Mutating a nanobody against a Paenibacillus YD repeat protein

The target is a YD repeat-containing protein from Paenibacillus: MKEINDQDLERYLNAATKQARAKAKAAGTSVVYEENGKMVREFADGRKTQVIYDEHGHRTEVEYAGN

The starting nanobody, numbered sequentially rather than by an antibody scheme: QVQLVESGGGSVQAGGSLRLSCAASGNISSIANYGWFRQAPGKEREGVAALLLPVEFTYYADSVKGRFTVSLDNAKNTVYLQMNSLKPEDTALYYCAAITPEIYGRPLGPAGYQYWGQGTQVTVSA

The predicted pose of the binder on its target:
Amino acid sequence: MKEINDQDLERYLNAATKQARAKAKAAGTSVVYEENGKMVREFADGRKTQVIYDEHGHRTEVEYAGN
Amino acid sequence: QVQLVESGGGSVQAGGSLRLSCAASGNISSIANYGWFRQAPGKEREGVAALLLPVEFTYYADSVKGRFTVSLDNAKNTVYLQMNSLKPEDTALYYCAAITPEIYGRPLGPAGYQYWGQGTQVTVSA
């Protein structure tokens, strides 16, 4: 296992998110990632919802103002 | 479905050590991150350590760097948190949590974690 610092974490997350978004768009599926401090689900057509997990693990999706 | 069960909590004096375990079961092949979180009375739950898979990167909160270590036993599907040089400020209920691969968020941020254990208490006396 390799311990990473803040800079390496940012680089990893940015690259992983970019690849996942491209893969989901090509496959016609969605991907969940962090944007502006919020968990966002992006659909293949570019629509976004905000994903919220409550303290019991229940997932809800609400309108994302950052569209 | 993923189930997570923590164990290994207890009481120790400052400077002591504990090892927490998080046994995972169910559809564990889908797990992308394990996270260790803690919550002290009257405080918000905070992330302390994470394991990112399959790359096996570890990442720590500044408050625990050099003292806490995450490891994984793939044969037992168990994630460990080795806690050394414990301080009274480490007193909290410790949770294991997990994310699936379609979710890409901050590894110490609780917002993206779908699966949570029940927690195991760690108490560090002066």
């Amino acid at each position: 296992m390799k311990e990473i610092n803040d800079q390496d974490l940012e680089r990893y997350l940015n690259a992983a998110t970019k690849q996942a978004r491209a893969k989901a768009k090509a496959a016609g599926t969605s991907v969940v990632y962090e944007e502006n401090g919020k968990m966002v689900r992006e659909f293949a057509d570019g629509r976004k919802t905000q994903v919220i997990y409550d303290e019991h693990g229940h997932r809800t999706e609400v309108e994302y103002a950052g569209n | 479905q993923v189930q997570l069960v923590e164990s290994g909590g207890g009481s120790v004096q400052a400077g002591g050590s504990l090892r927490l375990s998080c046994a995972a079961s169910g559809n564990i092949s889908s797990i992308a991150n394990y996270g260790w979180f803690r919550q002290a009375p009257g405080k918000e739950r905070e992330g302390v350590a994470a394991l990112l898979l399959p790359v096996e990167f570890t990442y720590y909160a500044d408050s625990v760097k050099g003292r806490f270590t995450v490891s994984l036993d793939n044969a037992k599907n168990t994630v460990y948190l080795q806690m050394n040089s414990l301080k009274p400020e480490d007193t909290a209920l410790y949770y294991c949590a997990a994310i699936t691969p379609e979710i890409y968020g901050r590894p110490l941020g609780p917002a993206g974690y779908q699966y949570w254990g029940q927690g195991t208490q760690v108490t560090v006396s002066a």

However plausible they look, all structures and binding effects here are computed, not measured.

Q: Binder Leu52 and Phe57 rest on target Tyr12, and Phe57 also meets target Lys2 and Ile4. Binder Tyr104 sits among target Ala16, Ala20, Val31 and Tyr33. What do Leu52Val, Phe57Ile and Tyr104Trp do?

A: The design ranks far lower than the start, and no reliable binding pose emerges. Tryptophan may crowd the space between the target's helix and strand, but any of the three mutations could be responsible.

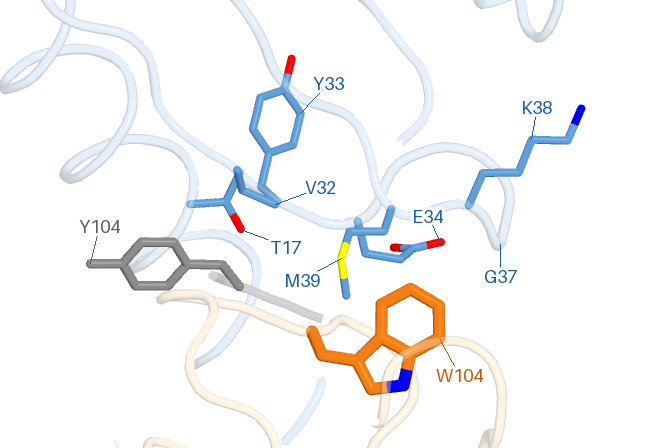
Tyr104Trp, with the old side chain in gray, the new in orange, and target residues including Val32, Tyr33 and Glu34 in blue. Throughout, dashed lines are the polar contacts of just the one model drawn; the text counts only contacts that most of the models share.

Q: Binder Thr58 lies along target residues Met1 to Ile4, binder Ile103 touches target Val32 and Tyr53, and binder Gln114 also meets that tyrosine. How do Thr58Asn, Ile103Val and Gln114Trp fare?

A: The predicted effect is strongly negative. The modelled complex is too uncertain for its contacts to explain why.

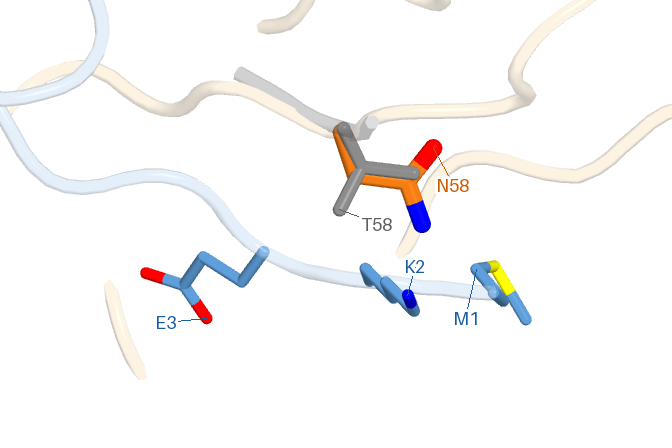
Thr58Asn beside target Met1, Lys2 and Glu3.

Q: In the binder's CDR2 loop, Tyr59 contacts target Ile4, Asn5 and Leu9 and hydrogen-bonds to target Asp6. What about Tyr59Trp alone?

A: It is inferior by the score. Tryptophan keeps the hydrogen bond and the Leu9 contact but loses the other packing, suggesting that a single ring fits this corner better.

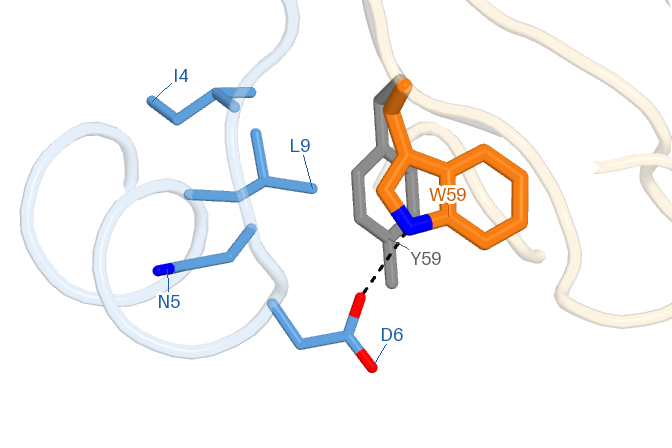
Tyr59Trp with target Ile4, Asn5, Asp6 and Leu9.

Q: Binder Thr58 hydrogen-bonds to the target's Glu3 backbone. Binder Arg106 forms a salt bridge with target Glu10 and touches Leu13 and Glu34, while binder Ala111 grazes target Met39 and Tyr53. What follows from Thr58Val, Arg106Val and Ala111Trp?

A: This step ranks lower. Trp111 reaches Met39, but Val58 has no hydroxyl for Glu3, and Val106 keeps only its packing against Glu34. The lost polar contacts probably outweigh the gain.

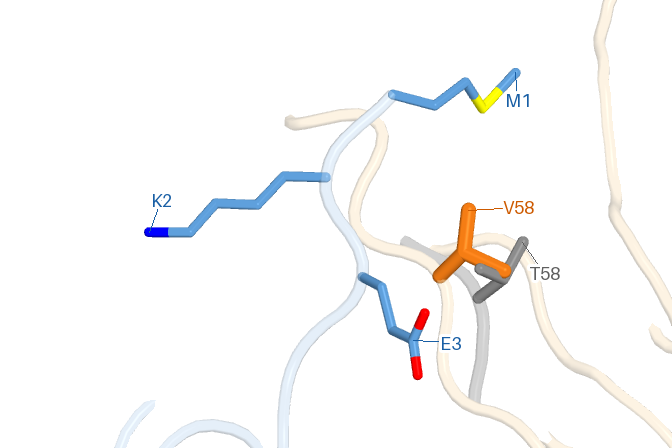
Thr58Val next to target Met1, Lys2 and Glu3.

Q: Binder Pro54 has no lasting target contact, binder Phe57 covers target Lys2, Ile4 and Tyr12, and binder Ile103 meets target Val32 and Tyr53. What do Pro54Gly, Phe57Tyr and Ile103Val bring?

A: The predicted effect is positive, making this the running best. Tyr57 now touches only Ile4, and Val103 only Val32. Binder Lys65 gains a salt bridge with target Asp6, although binder Asp62 also nears that like charge. Glycine may let CDR2 settle differently, but no mutation can be singled out.

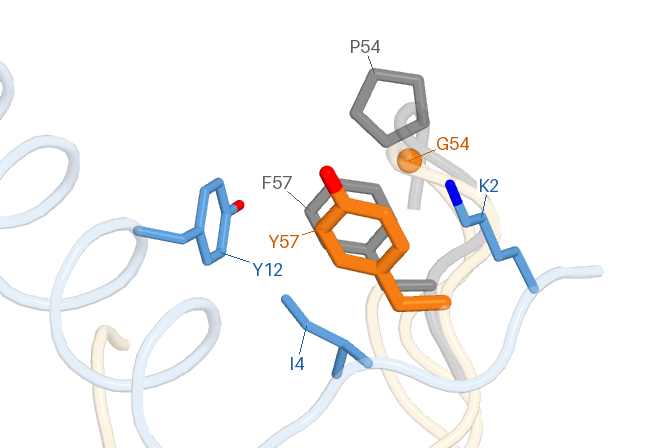
Phe57Tyr and Pro54Gly with target Lys2, Ile4 and Tyr12.

Q: Binder Glu56 touches target Met1, binder Tyr57 leans on target Ile4, and binder Arg106 pairs with target Glu10. What happens with Glu56Asp, Tyr57Ala and Arg106Lys?

A: The result ranks lower than the running best. Asp56 and Ala57 keep those contacts, but Lys106 loses the salt bridge, and binder Thr58 loses its bond to target Glu3. Lysine's shorter reach may be part of the cost.

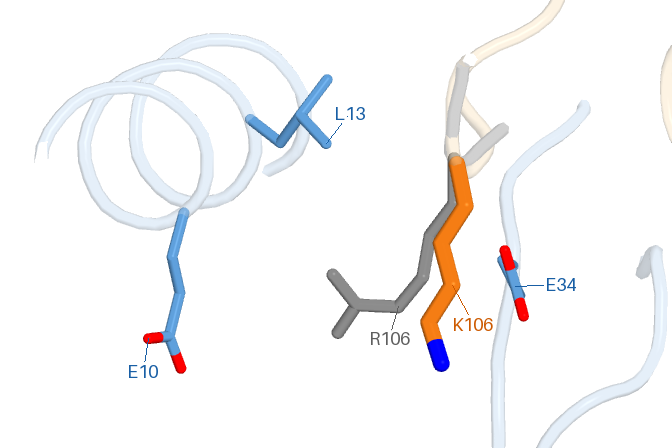
Arg106Lys with target Glu10, Leu13 and Glu34.

Q: Gly109, in the binder's CDR3 loop, has no stable partner on the target. How does Gly109His compare?

A: It is superior by the score and is carried forward. Histidine hydrogen-bonds to the backbone of target Gly37, plausibly giving the loop another anchor. Binder Arg106 switches its salt bridge from target Glu10 to Glu34, and binder Gln114 bonds to the target's Gly57 backbone.

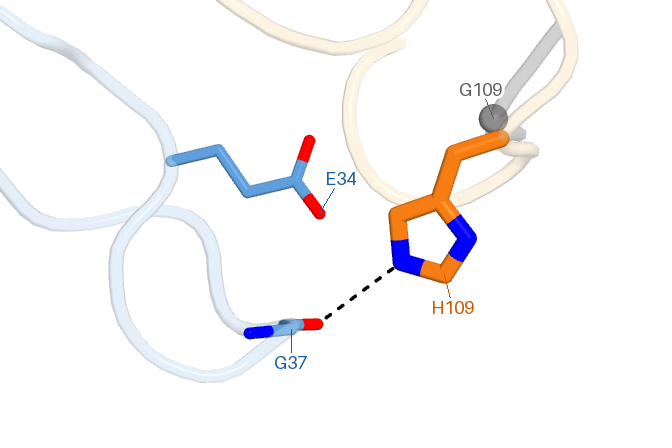
Gly109His near target Glu34 and Gly37.

Q: Binder Ala111 only brushes target Met39 and Tyr53. What does Ala111Ile do by itself?

A: The rank is essentially unchanged, so the running best stays. Isoleucine packs against target Glu34, Lys38 and Met39, but the binder's new hydrogen bonds to target Gly37 and Gly57 disappear. Gains and losses may cancel.

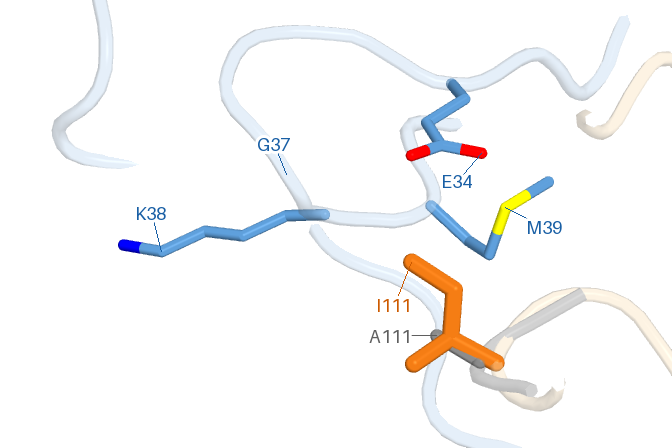
Ala111Ile facing target Glu34, Gly37, Lys38 and Met39.

Q: Binder Leu51 touches target Met1, binder Tyr57 meets target Ile4, and binder Gly105 skims target Leu13 and Glu34. What comes of Leu51Trp, Tyr57Glu and Gly105Val?

A: The design is far inferior by the score. Trp51 holds Met1, Glu57 adds target Lys2, and Val105 contacts target Tyr33, Glu34 and Met39. Yet hydrogen bonds to target Lys2 and Glu3 vanish, as does the salt bridge to target Asp6. Added bulk or charge may push CDR2 out of alignment.

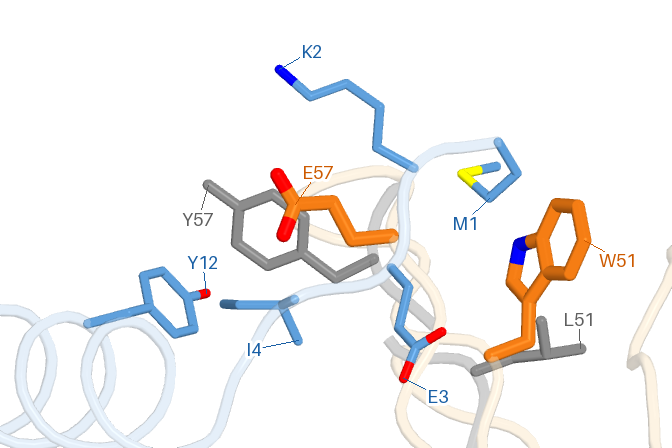
Tyr57Glu and Leu51Trp with target Met1, Lys2, Ile4 and Tyr12.

Q: Binder Val55 rests on target Tyr12, binder Glu102 now hardly reaches target Val32, and binder Ala111 still grazes target Met39 and Tyr53. What about Val55Pro, Glu102Gly and Ala111Ile together?

A: This step ranks higher and becomes the running best. Pro55 keeps Tyr12, binder Leu52 regains it, Gly102 makes a backbone hydrogen bond with Val32, and Ile111 packs as it did alone. Since Ala111Ile was neutral then, the gain probably needs at least one of the other mutations, perhaps through loop shape.

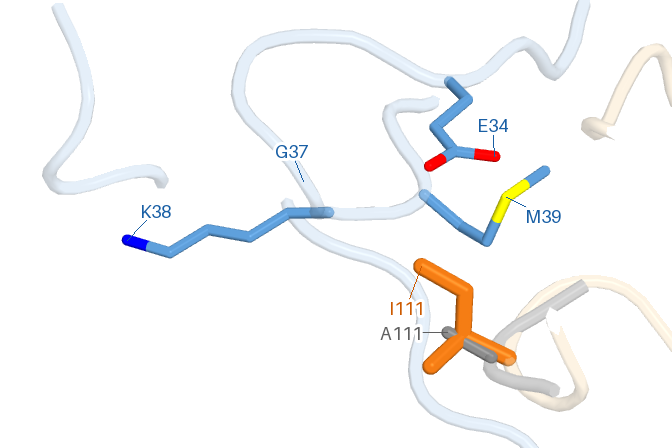
Ala111Ile among target Glu34, Gly37, Lys38 and Met39.

Q: Binder Tyr57 contacts target Ile4 and Tyr12. Binder Tyr104 pairs its backbone with target Val32 and Glu34, and binder Gly105 lightly touches target Leu13, Glu34 and Met39. How do Tyr57Pro, Tyr104His and Gly105Tyr perform?

A: The predicted effect is strongly negative, with no dependable pose to inspect. Proline might distort the CDR2 backbone, histidine offers less hydrophobic surface, and tyrosine may not fit where glycine was.

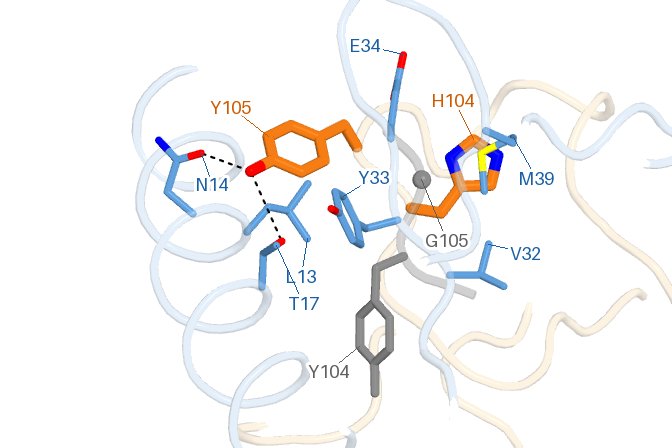
Tyr104His and Gly105Tyr with target Leu13, Thr17, Tyr33 and Glu34.

Q: Binder Pro55 touches target Tyr12, binder Gly102 bonds to target Val32, and binder Ile111 covers target Glu34, Lys38 and Met39. What do Pro55Leu, Gly102Ile and Ile111Phe change?

A: The design ranks much lower. Leu55 retains Tyr12, but binder Leu52 and Tyr57 lose it. Ile102 gives up the backbone bond, and Phe111 trades Lys38 for target Gly37. The larger residues may unseat both loops.

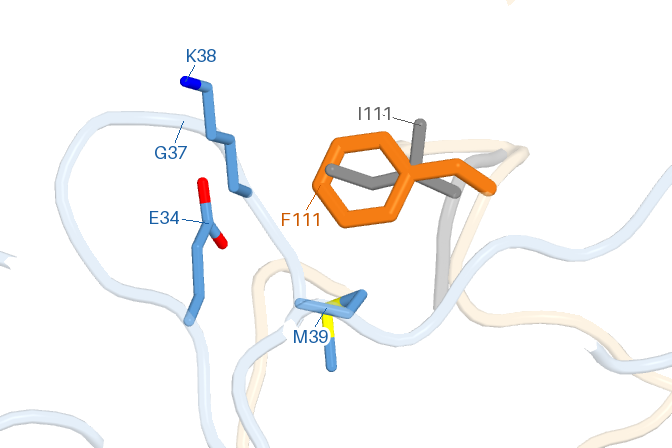
Ile111Phe beside target Glu34, Gly37, Lys38 and Met39.

Q: Binder Glu56 lies against target Met1 and shares a backbone hydrogen bond with target Lys2. What is the effect of Glu56Gly?

A: The predicted effect is neutral, and the mutation is not kept at this step. Glycine loses Met1 but preserves the bond, suggesting that the backbone matters more here than the side chain.

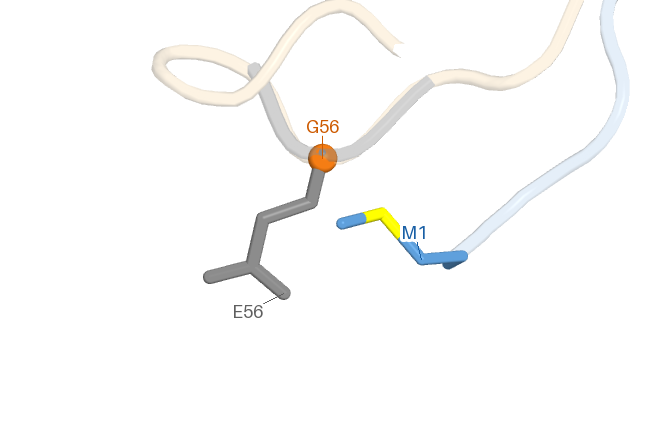
Glu56Gly beside target Met1.

Q: Binder Thr58 touches target Met1, binder Tyr59 hydrogen-bonds to target Asp6, and binder Gly112 skims target Met39 and Tyr53. Where do Thr58Asn, Tyr59Phe and Gly112Arg land?

A: They rank far lower. Asn58 keeps its hydrogen bonds but leaves Met1, and Phe59 lacks the hydroxyl for Asp6. Arg112 reaches Met39, while binder Arg106 loses its bridge to target Glu10. Both designs carrying Thr58Asn fare badly, which casts suspicion on it without isolating it.

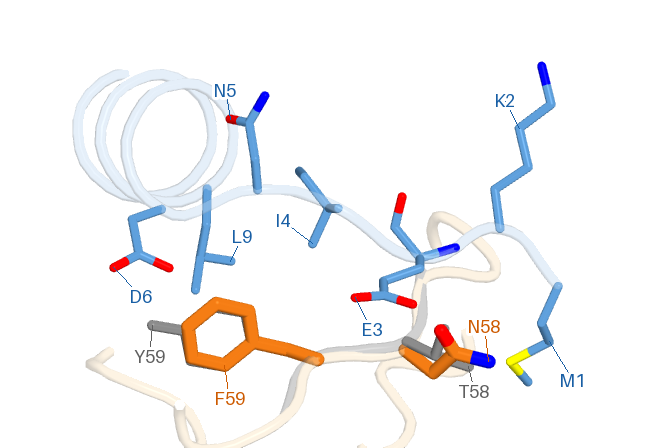
Tyr59Phe and Thr58Asn along target Met1 to Asp6, with Leu9.

Q: Binder Glu56 touches target Met1, binder Ile99 has no regular target contact, and binder Gly112 sits at the edge of target Met39 and Tyr53. What about Glu56Gly, Ile99Val and Gly112Leu?

A: The design is about level by the score and is set aside. Gly56 keeps its backbone bond, Val99 finds no partner, and Leu112 makes only glancing contact, so the interface seems to gain little.

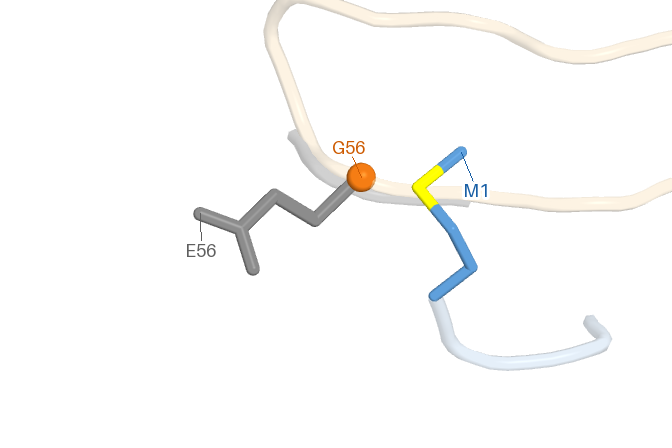
Glu56Gly shown with target Met1.

Q: With binder Gly112 still just brushing target Met39 and Tyr53, how does Gly112Leu do alone?

A: The rank hardly moves, and glycine stays. Leucine now packs against Met39, but binder His109 loses its packing on target Glu34, possibly offsetting that.

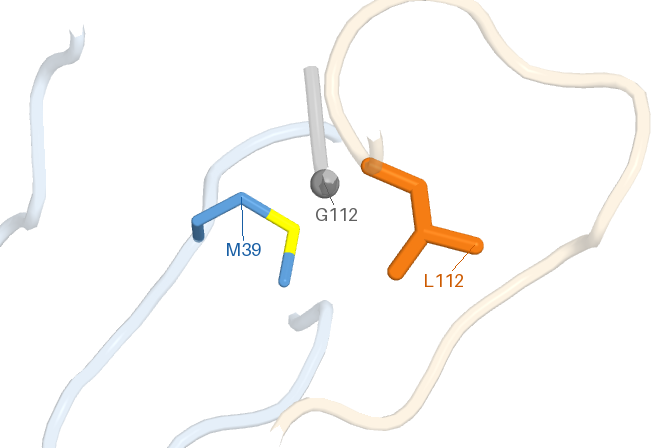
Gly112Leu next to target Met39.

Q: Binder Glu56 contacts target Met1 and Lys2, while binder Ile99 and Pro101 have no consistent target partners. What do Glu56Gly, Ile99Val and Pro101Arg give?

A: The predicted effect is positive, and all three enter the running best. Gly56 keeps the Lys2 bond, Val99 grazes target Tyr53, and Arg101 makes no lasting contact. The other two mutations appeared in a neutral design, which points toward Pro101Arg, but it is not tested alone and the contacts do not explain the gain.

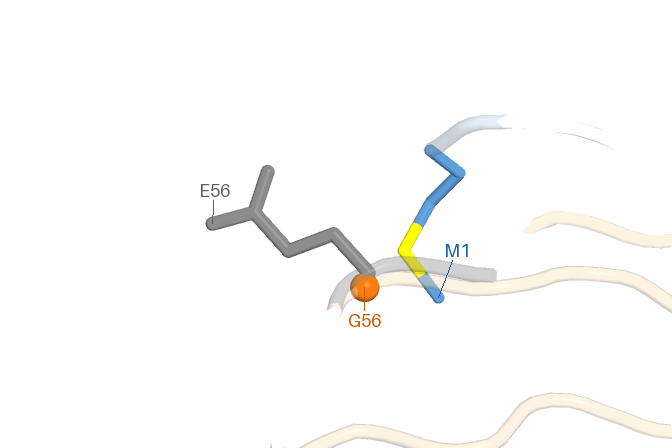
Glu56Gly near target Met1.

Q: Binder Gly56 bonds to target Lys2, binder Tyr104 nestles among target Ala16, Ala20, Val31 and Tyr33, and binder Arg106 engages target Glu10, Leu13 and Glu34. How do Gly56Met, Tyr104Thr and Arg106Pro fare?

A: By the score, they are far inferior. Met56 adds contact with target Met1. Thr104 touches Ala16 and bonds to target Thr17, but loses the rest of the ring's packing and the backbone bond to Glu34. Pro106 merely touches Glu34. CDR3 has probably lost much of its grip on both helix and strand.

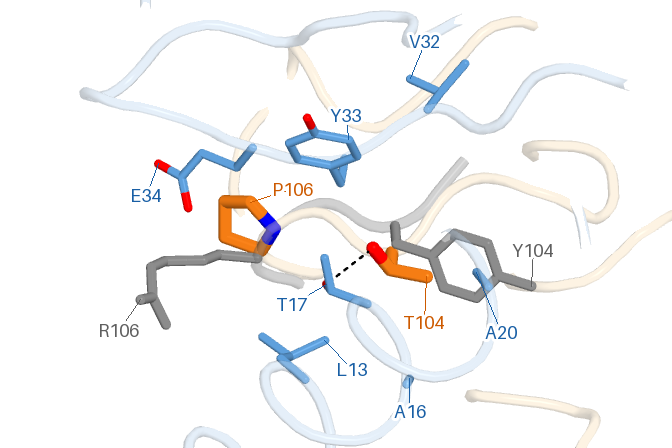
Tyr104Thr and Arg106Pro with target Leu13, Ala16, Thr17, Ala20, Tyr33 and Glu34.

The overall best ranks far higher than the start and has a confidently predicted interface. It carries Pro54Gly, Val55Pro, Glu56Gly, Phe57Tyr, Ile99Val, Pro101Arg, Glu102Gly, Ile103Val, Gly109His and Ala111Ile.

Its sequence: QVQLVESGGGSVQAGGSLRLSCAASGNISSIANYGWFRQAPGKEREGVAALLLGPGYTYYADSVKGRFTVSLDNAKNTVYLQMNSLKPEDTALYYCAAVTRGVYGRPLHPIGYQYWGQGTQVTVSA

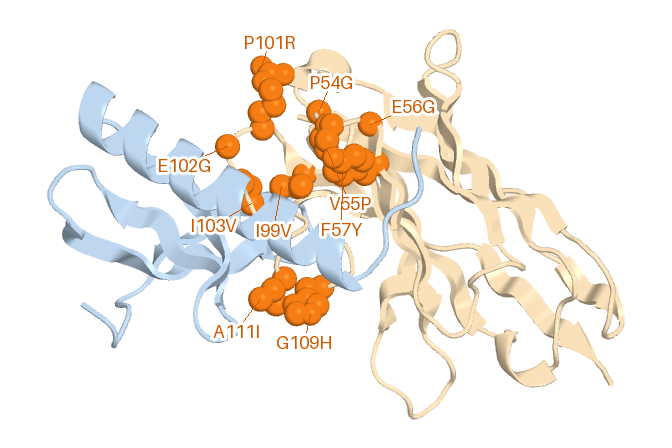
The whole final complex, with the target in pale blue, the binder in pale orange, and side chains that differ from the start as orange spheres.

The predictions favor a binder that pairs its backbone with two stretches of this target: CDR2 with Lys2 and Ile4, and CDR3 with Val32 and Glu34. In CDR2 they favor Thr58 and Tyr59, which combine packing with hydrogen bonds to target Glu3 and Asp6, while binder Leu52, Pro55 and an aromatic residue at 57 cover target Tyr12. Binder position 56 needs no side chain.

In CDR3 they favor Tyr104 between the target's helix and strand, Arg106 within reach of target Glu10 and Glu34, a hydrogen-bonding histidine at 109, and glycines at 102 and 105. Binder Ile111 fits against target Met39, though extra packing there brings no predicted gain alone. Many of these preferences come from grouped mutations and remain tentative. On this evidence, avoid replacing binder Thr58, Tyr59, Tyr104 or Arg106, and avoid bulk that adds side-chain contacts at the expense of backbone pairing.